Interviewer: The target is an NmrA-like family protein from Paenibacillaceae: MIIVTGANGKLGRAVVEQLLDRVPAEQIGVSVRDPNQAQELQGRGVRVRRGDFDDAESLHRAFEGASQVLIVSAGIMGEAGIPHGIRQHQAAIDAAKQAGASQVLYTSHMGSSPTSPFAPMIHHAATEELLQASGMAFTSLRNGYYAASVLMLIG

The starting nanobody, numbered sequentially along its chain, is: EVQLVESGGGTVQPGGSLRLSCEVSGTIGRIVYMGWDRQAPGKQRELVATIFRSGTTLYADSVKGRFAISRDKDKNTVYLEMNNLKPEDTAVYYCDVLTYDRRTSDITKSWGQGTQVTVSS

A model of the two together, with the target as the first chain:
């Protein structure tokens, strides 16, 4: 099963829509903070589960049966948000590892922070260090082009 | 329990060079990155340069091409080579480190007490 985080957001939803054109819906799961905003996907046969980066148990449940996981970056606000954002990503990486995922994709929108452009770069590079430390195969796709994410997931 | 000790600050003329050093000890987990911040009088603290465990480096635009960050992997020491110094580089420079403890899931950012760099004629 392919798990997509952040599927209520612009990037995550775009990835799910493209996956639905290419693989059966029952092979797709989404991890979202508010499942009520993803009922349309559930009606199309996508598995919808609550997954909150601040709630490790929710991520474990949302990632059950994952063979591949796309982690869409949790945003941060400035330098002060970096430790929390890294903790959020570590929780998602841990959940993917516990699920036995063979591959993790990480993607982000690099131009999303007008008040501290250097801090998002640190956050994303630190996340790549955590992925390396996990021992799982991974690919990091900066600037969020969903077409590349879809190709890597269906590989 | 992480201790950071900066050194190498001082006063130089414009165009001069300095090398800052920071020794990190008492690490309670995995070092994710090390780096340097600075704070000029009356200004907000800003990130200057960062080096990751992988060796990847990041620089603020204001220092690119003039500053070089490096580390000694064997001694947990990070360096900042500062060349072609300008009056606007005058600040207290802080060494920082981000650590991760896999056992407790604690992520902690620590920094030292700072070292003064003054660029004036």
């Amino acid at each position: 099963m392919i798990i997509v985080t952040g599927a209520n957001g612009k990037l995550g939803r775009a990835v799910v829509e493209q996956l639905l054109d290419r693989v059966p819906a029952e092979q797709i799961g989404v991890s979202v903070r508010d499942p009520n905003q993803a009922q349309e996907l559930q009606g199309r046969g996508v598995r919808v589960r609550r997954g909150d980066f601040d709630d490790a148990e929710s991520l474990h449940r949302a990632f059950e049966g994952a063979s591949q996981v796309l982690i869409v970056s949790a945003g941060i606000m400035g330098e002060a948000g970096i430790p929390h954002g890294i903790r959020q990503h570590q929780a998602a990486i841990d959940a993917a590892k516990q699920a036995g995922a063979s591959q993790v994709l990480y993607t982000s929108h690099m131009g999303s922070s007008p008040t501290s452009p250097f801090a998002p770069m640190i956050h994303h590079a630190a996340t790549e260090e955590l992925l390396q430390a996990s021992g799982m195969a991974f690919t990091s796709l900066r600037n969020g082009y969903y077409a590349a994410s879809v190709l890597m997931l269906i590989g | 329990e992480v201790q950071l000790v900066e050194s190498g600050g001082g006063t130089v003329q414009p165009g001069g060079s300095l090398r800052l050093s920071c020794e990190v000890s008492g690490t309670i987990g995995r070092i994710v990155y090390m780096g340097w911040d600075r704070q000029a009088p009356g200004k907000q603290r800003e990130l200057v340069a960062t080096i990751f465990r992988s060796g990847t480096t990041l620089y603020a635009d204001s220092v690119k091409g003039r500053f070089a960050i490096s580390r000694d992997k064997d001694k947990n020491t990070v360096y900042l080579e500062m060349n072609n110094l300008k009056p606007e580089d005058t600040a207290v420079y802080y060494c920082d480190v981000l650590t991760y403890d896999r056992r407790t899931s604690d992520i902690t950012k620590s920094w030292g007490q700072g070292t003064q760099v003054t660029v004036s004629s």

Designer: All structures and binding effects here are model predictions, and experiments might show something different.

Interviewer: What verdict would you give T56R for binding the target?

Designer: Favourable; predicted binding goes up. In CDR2, T56 has no steady contact with the target. Arginine reaches far enough to lie against target A125 and form a salt bridge with E128, which probably outweighs having the target's positive R142 nearby. This variant becomes the template for further mutations.

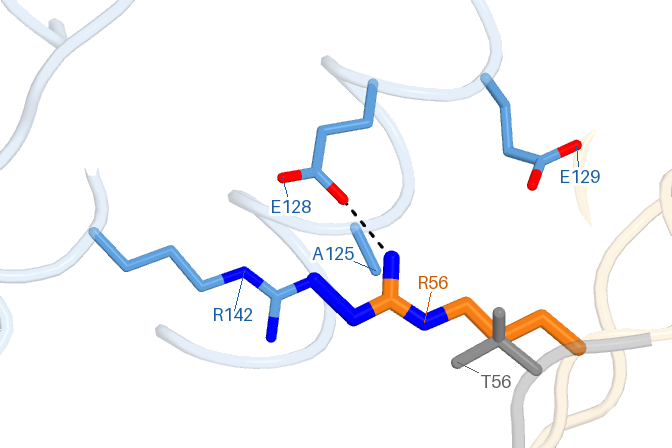
T56R near target A125, E128, E129 and R142, with the old side chain gray, the new one orange and target residues blue. Only one of the repeated predictions is pictured each time, with dashes for its possible hydrogen bonds; the description keeps to bonds found in a majority of the models.

Interviewer: Is the I107E variant a stronger binder?

Designer: No, it's predicted to be weaker. I107, in CDR3, rests on target P83, I86 and R87. Glutamate keeps P83 and R87 and adds a hydrogen bond to the R87 backbone, but loses I86. A charged group seems a poor trade for that hydrophobic contact, so I107 stays.

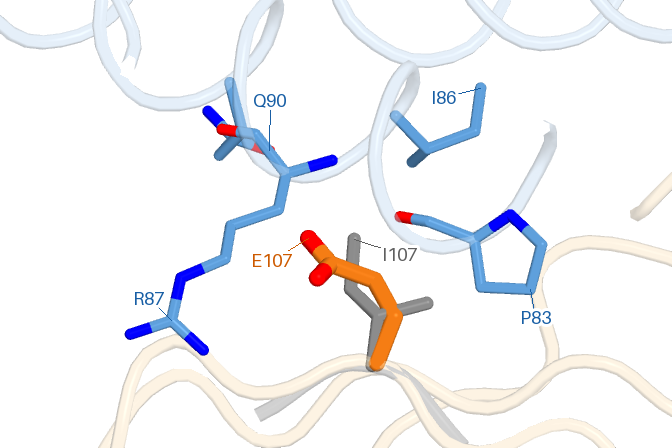
I107E beside target P83, I86, R87 and Q90.

Interviewer: Does binding get worse or better with F52K+S54R+S105N?

Designer: Much worse, most likely. In the template's CDR2, F52 covers target I122, A125, A126 and E129, while S54 hydrogen-bonds to E129. S105, in CDR3, only grazes target R87. The variant has no reliable predicted binding position. Lysine on a largely nonpolar patch is a plausible cause, but three simultaneous mutations can't establish that.

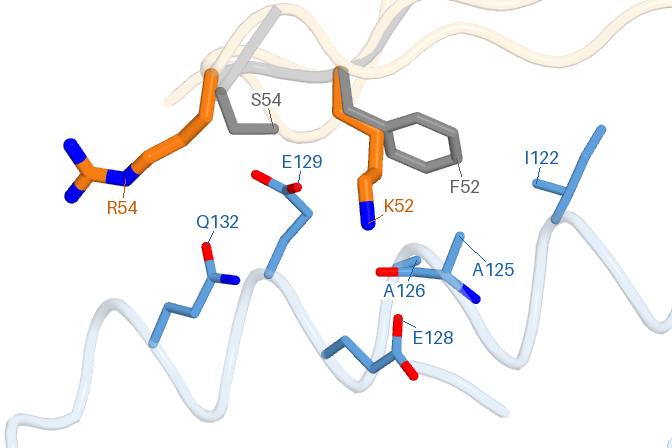
F52K and S54R overlaid on the template's pose, near target I122, A125, A126, E128, E129 and Q132.

Interviewer: How would you judge F52I alone?

Designer: Very unfavourable; predicted binding drops sharply, and again the nanobody can't be placed with confidence. Isoleucine is hydrophobic too, so that property alone isn't enough. I infer that the broad, flat phenyl ring fits over the target helix in a way a shorter, branched side chain cannot. The template keeps F52.

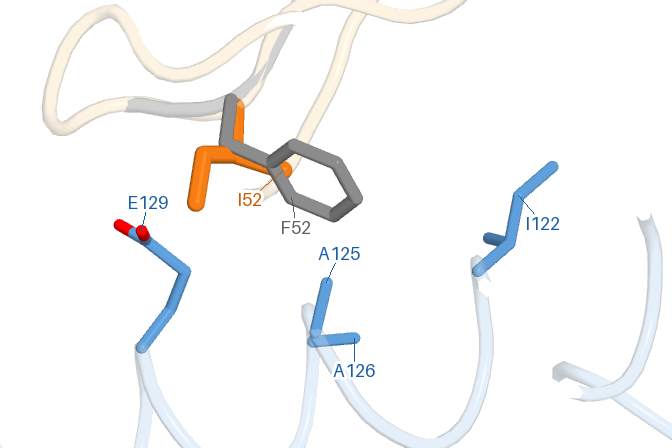
F52I overlaid on the template's pose, near target I122, A125, A126 and E129.

Interviewer: Does S54R+L58F+Y100L make a stronger binder?

Designer: Yes, stronger in the prediction. R54 replaces serine's hydrogen bonds to target E129 with a salt bridge. Also in CDR2, F58 keeps leucine's contacts with target F118, M121 and I122 and extends to A125. In CDR3, L100 meets target Q90 as the tyrosine does. Elsewhere, binder V32 gains contact with E129, and framework L47 gains a backbone hydrogen bond to target E79 while leaving A119 and I122. No single mutation can take the credit, and all three enter the template.

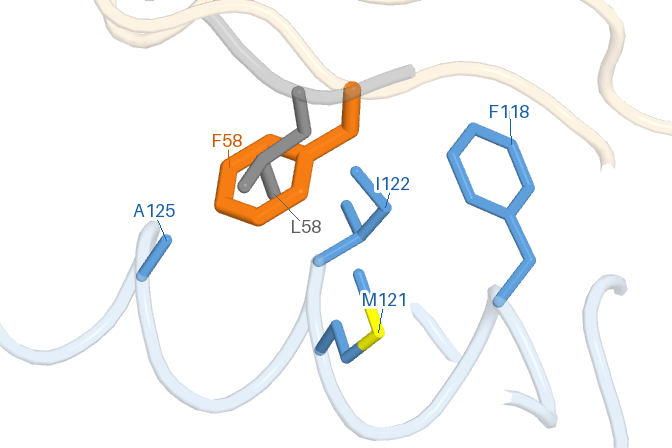
L58F beside target F118, M121, I122 and A125.

Interviewer: Is binding worse or better with R56H?

Designer: Most likely neither. The salt bridge to target E128 disappears, and the nanobody adopts a different pose, with histidine touching and hydrogen-bonding to target R142. The new contacts may make up for the old one, though the change of pose complicates the comparison. R56 stays.

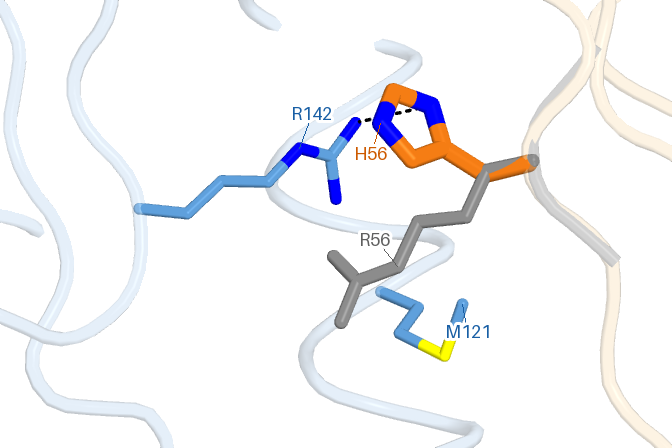
R56H near target M121 and R142, with the template overlaid on the variant's pose.

Interviewer: What's your verdict on R30E?

Designer: Strongly unfavourable; computed binding falls a long way. R30, in CDR1, leans on target A133, whereas glutamate finds no lasting partner, and binder V32 loses its contact with target E129. Those small losses hardly explain the drop. Repulsion from the acidic stretch around target E128 and E129 may contribute. The mutation is left out.

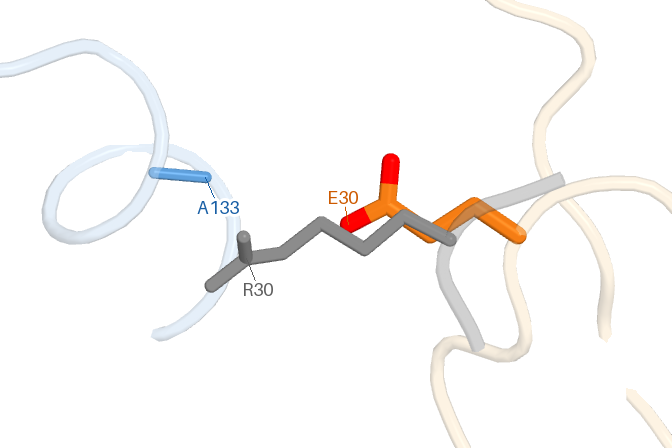
R30E near target A133.

Interviewer: Is the F52Y+S105A+I107F variant a stronger binder?

Designer: No, it's predicted to be far weaker, with no dependable pose. It adds a hydroxyl to the ring at 52, removes the hydrogen bond S105 now makes to target D94, and puts a bulky ring where I107 fits against target I86, R87 and Q90. Any of these could be responsible, and none is kept.

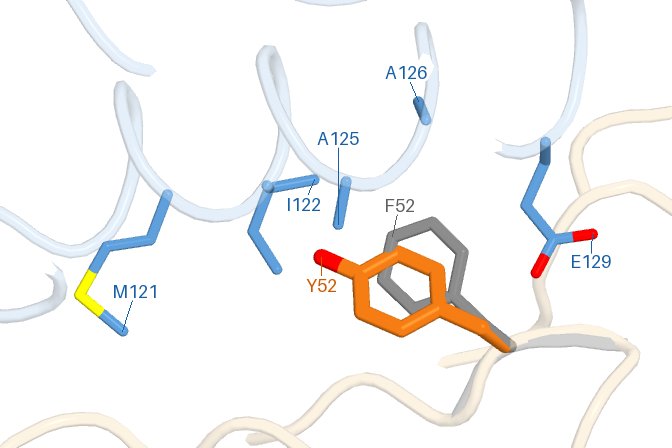
F52Y overlaid on the template's pose, near target M121, I122, A125, A126 and E129.

Interviewer: Which way does binding go with Y33I, worse or better?

Designer: Much worse, the predictions say. Both side chains at this CDR1 position touch target I122, but with isoleucine the pose shifts. Binder R30 moves from target A133 to a salt bridge with E129, V32 trades E129 for A125, and L47 loses its hydrogen bond to E79. The tyrosine ring may help set how the nanobody sits, and it stays.

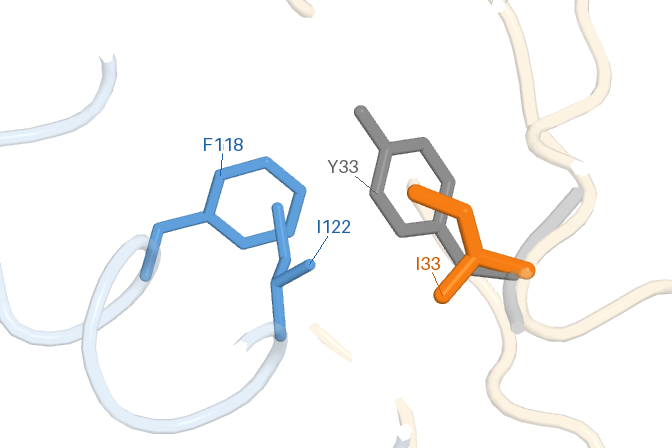
Y33I near target F118 and I122, with the template overlaid on the variant's pose.

Interviewer: What verdict does F52N+R56Y+F58Y get?

Designer: Very unfavourable; predicted binding falls steeply, and no convincing pose emerges. A small polar residue replaces F52, the charge that pairs with target E128 goes, and the ring at 58 gains a hydroxyl beside target F118 and M121. Given F52I, I suspect position 52 most, though it isn't isolated here. The template is unchanged.

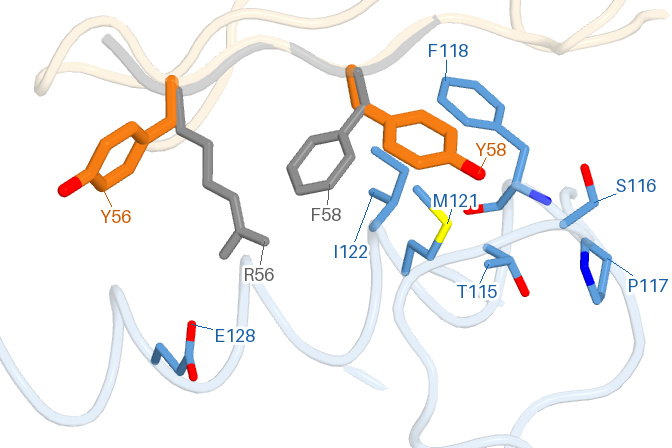
F58Y and R56Y overlaid on the template's pose, near target T115, S116, P117, F118, M121, I122 and E128.

Interviewer: Does F58S bind more strongly?

Designer: No, it's expected to bind about as well. Serine gives up target M121, I122 and A125, keeps F118 and hydrogen-bonds to the P117 backbone. The pose shifts, and binder R30 leaves target A133 for a salt bridge with E129 and a hydrogen bond to Q132. These polar contacts may offset the lost packing, suggesting that 58 is more adaptable than 52. F58 remains.

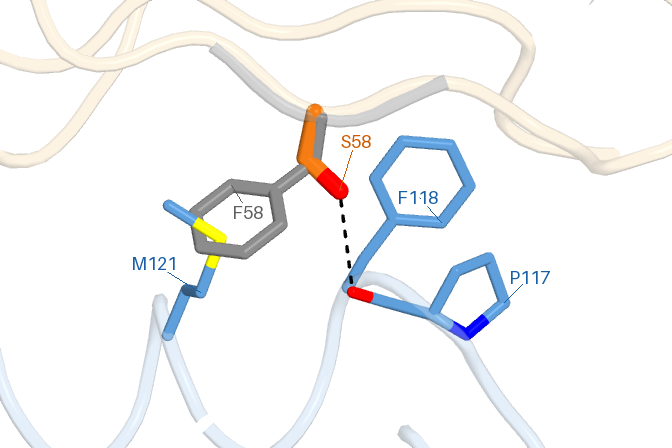
F58S near target P117, F118 and M121, with the template overlaid on the variant's pose.

Interviewer: Does R102F make binding worse or better?

Designer: Most likely neither. In the starting design, this CDR3 arginine forms a salt bridge with target D94, but in the current template it only brushes A133. Phenylalanine makes no consistent contact, so little seems to be lost or gained. R102 is retained.

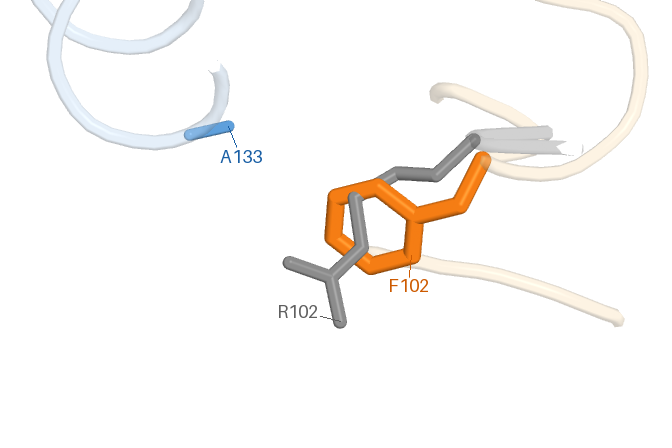
R102F near target A133.

Interviewer: How do you rate V32A+L98V+I107M?

Designer: Strongly unfavourable; predicted binding goes far down, and the pose becomes uncertain. In the template, V32 touches target A126 and E129, L98 in CDR3 touches P83 and I86, and I107 lies along I86, R87 and Q90. Shortening two side chains and making the third more flexible could loosen the fit on both helices, but I can't apportion the effect. All three are dropped.

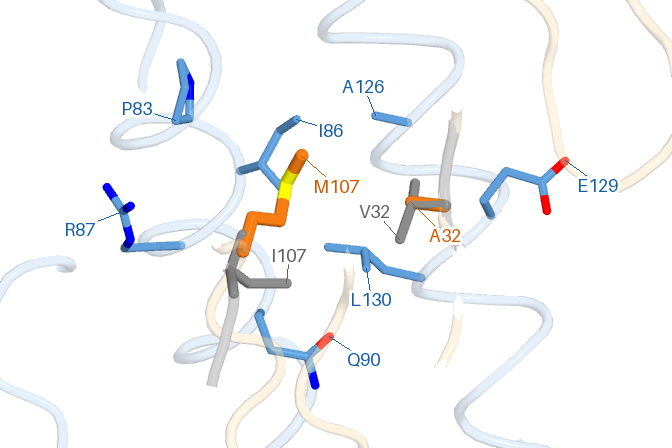
I107M and V32A overlaid on the template's pose, near target P83, I86, R87, Q90, A126, E129 and L130.

Interviewer: Is the T57I variant a stronger binder?

Designer: Yes, stronger by prediction. Neither threonine nor isoleucine at this CDR2 position makes steady contact with the target, so the contacts don't explain the gain. An effect on the loop carrying R56 and F58 is conceivable, but only a guess. T57I joins the template.

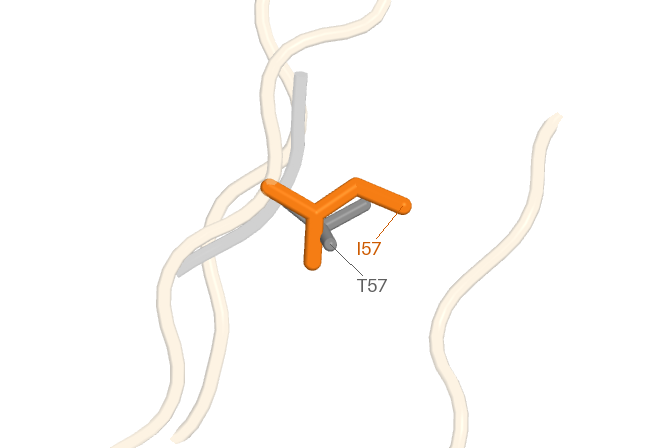
T57I, with no target residue close enough to be drawn.

Interviewer: Does binding get worse or better with R30I+L100Q+I107Y?

Designer: Worse, most likely. I30 loses target A133 and Q100 loses Q90. Y107 keeps target I86 and R87 and adds P83, but lacks the backbone hydrogen bond to R87. Binder V32 also comes away from target A126 and E129, while binder D37 and D96 end up near the similarly charged target E79. The cost may be spread over several sites, and the template stands.

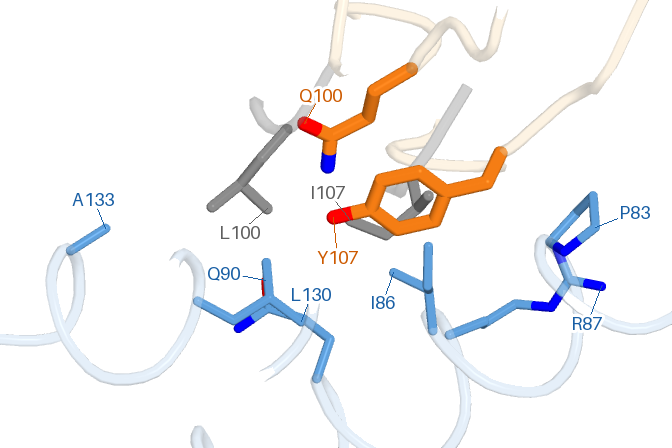
I107Y and L100Q near target P83, I86, R87, Q90, L130 and A133.

Interviewer: What verdict would you give R30L?

Designer: Neutral; predicted binding is flat. Leucine only skims target A133. Binder R53 gains a salt bridge to target E129, while R102 loses a hydrogen bond it now makes to the A133 backbone. So position 30 apparently needs no positive charge, which fits the idea that glutamate's problem is its negative one. R30 stays.

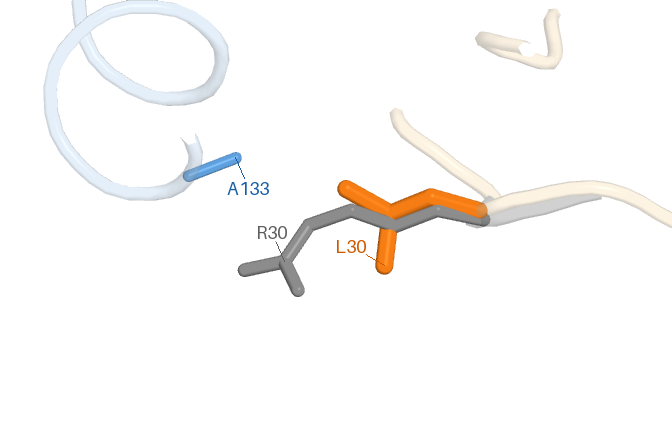
R30L near target A133.

Interviewer: Is R30F+R54S+F58L a stronger binder?

Designer: No, it's predicted to bind about as well. F30 keeps the contact with target A133. S54 hydrogen-bonds to target E129, giving up arginine's salt bridge and its contact with Q132. L58 keeps target F118, M121 and I122 but loses A125, which binder R56 picks up. Two earlier mutations are thus reversed at no clear net cost, so neither looks essential in this setting. The template is kept.

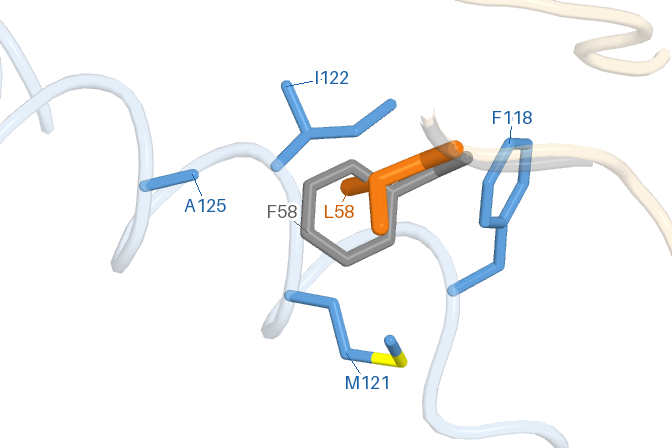
F58L beside target F118, M121, I122 and A125.

Interviewer: Which design comes out best overall?

Designer: The one carrying S54R+T56R+T57I+L58F+Y100L. Its predicted binding is far better than the starting design's, with moderate confidence in the modelled interface. Its sequence is: EVQLVESGGGTVQPGGSLRLSCEVSGTIGRIVYMGWDRQAPGKQRELVATIFRRGRIFYADSVKGRFAISRDKDKNTVYLEMNNLKPEDTAVYYCDVLTLDRRTSDITKSWGQGTQVTVSS

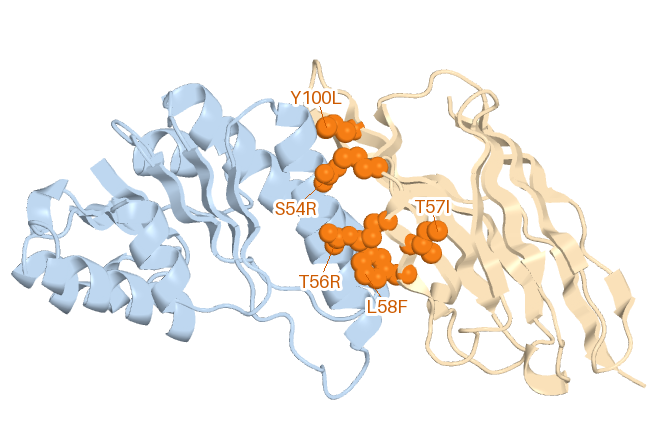
The whole final complex, with the target pale blue, the binder pale orange and side chains that differ from the start as orange spheres.

Interviewer: What does this target want from a binder?

Designer: The predictions favour close nonpolar packing on two helical stretches, with polar partners at the edges. On the stretch around target I122, A125 and A126, they favour the rings of binder F52 and Y33, supported by V32. Isoleucine substitutes for neither ring, and every variant that changes F52 loses a reliable pose. On the other stretch, binder L98 and I107 cover target P83, I86 and R87, while L100 meets Q90 and S105 hydrogen-bonds to D94.

At the acidic edge, the predictions favour arginine over threonine at binder 56, facing target E128, although histidine does about as well in another pose. Arginine or serine at 54 can engage target E129. Binder positions 58 and 102 look tolerant, and isoleucine is preferred to threonine at 57 for reasons the contacts don't reveal. The things to avoid are glutamate at binder 30 or 107 and the loss of the aromatic side chains at 33 and 52.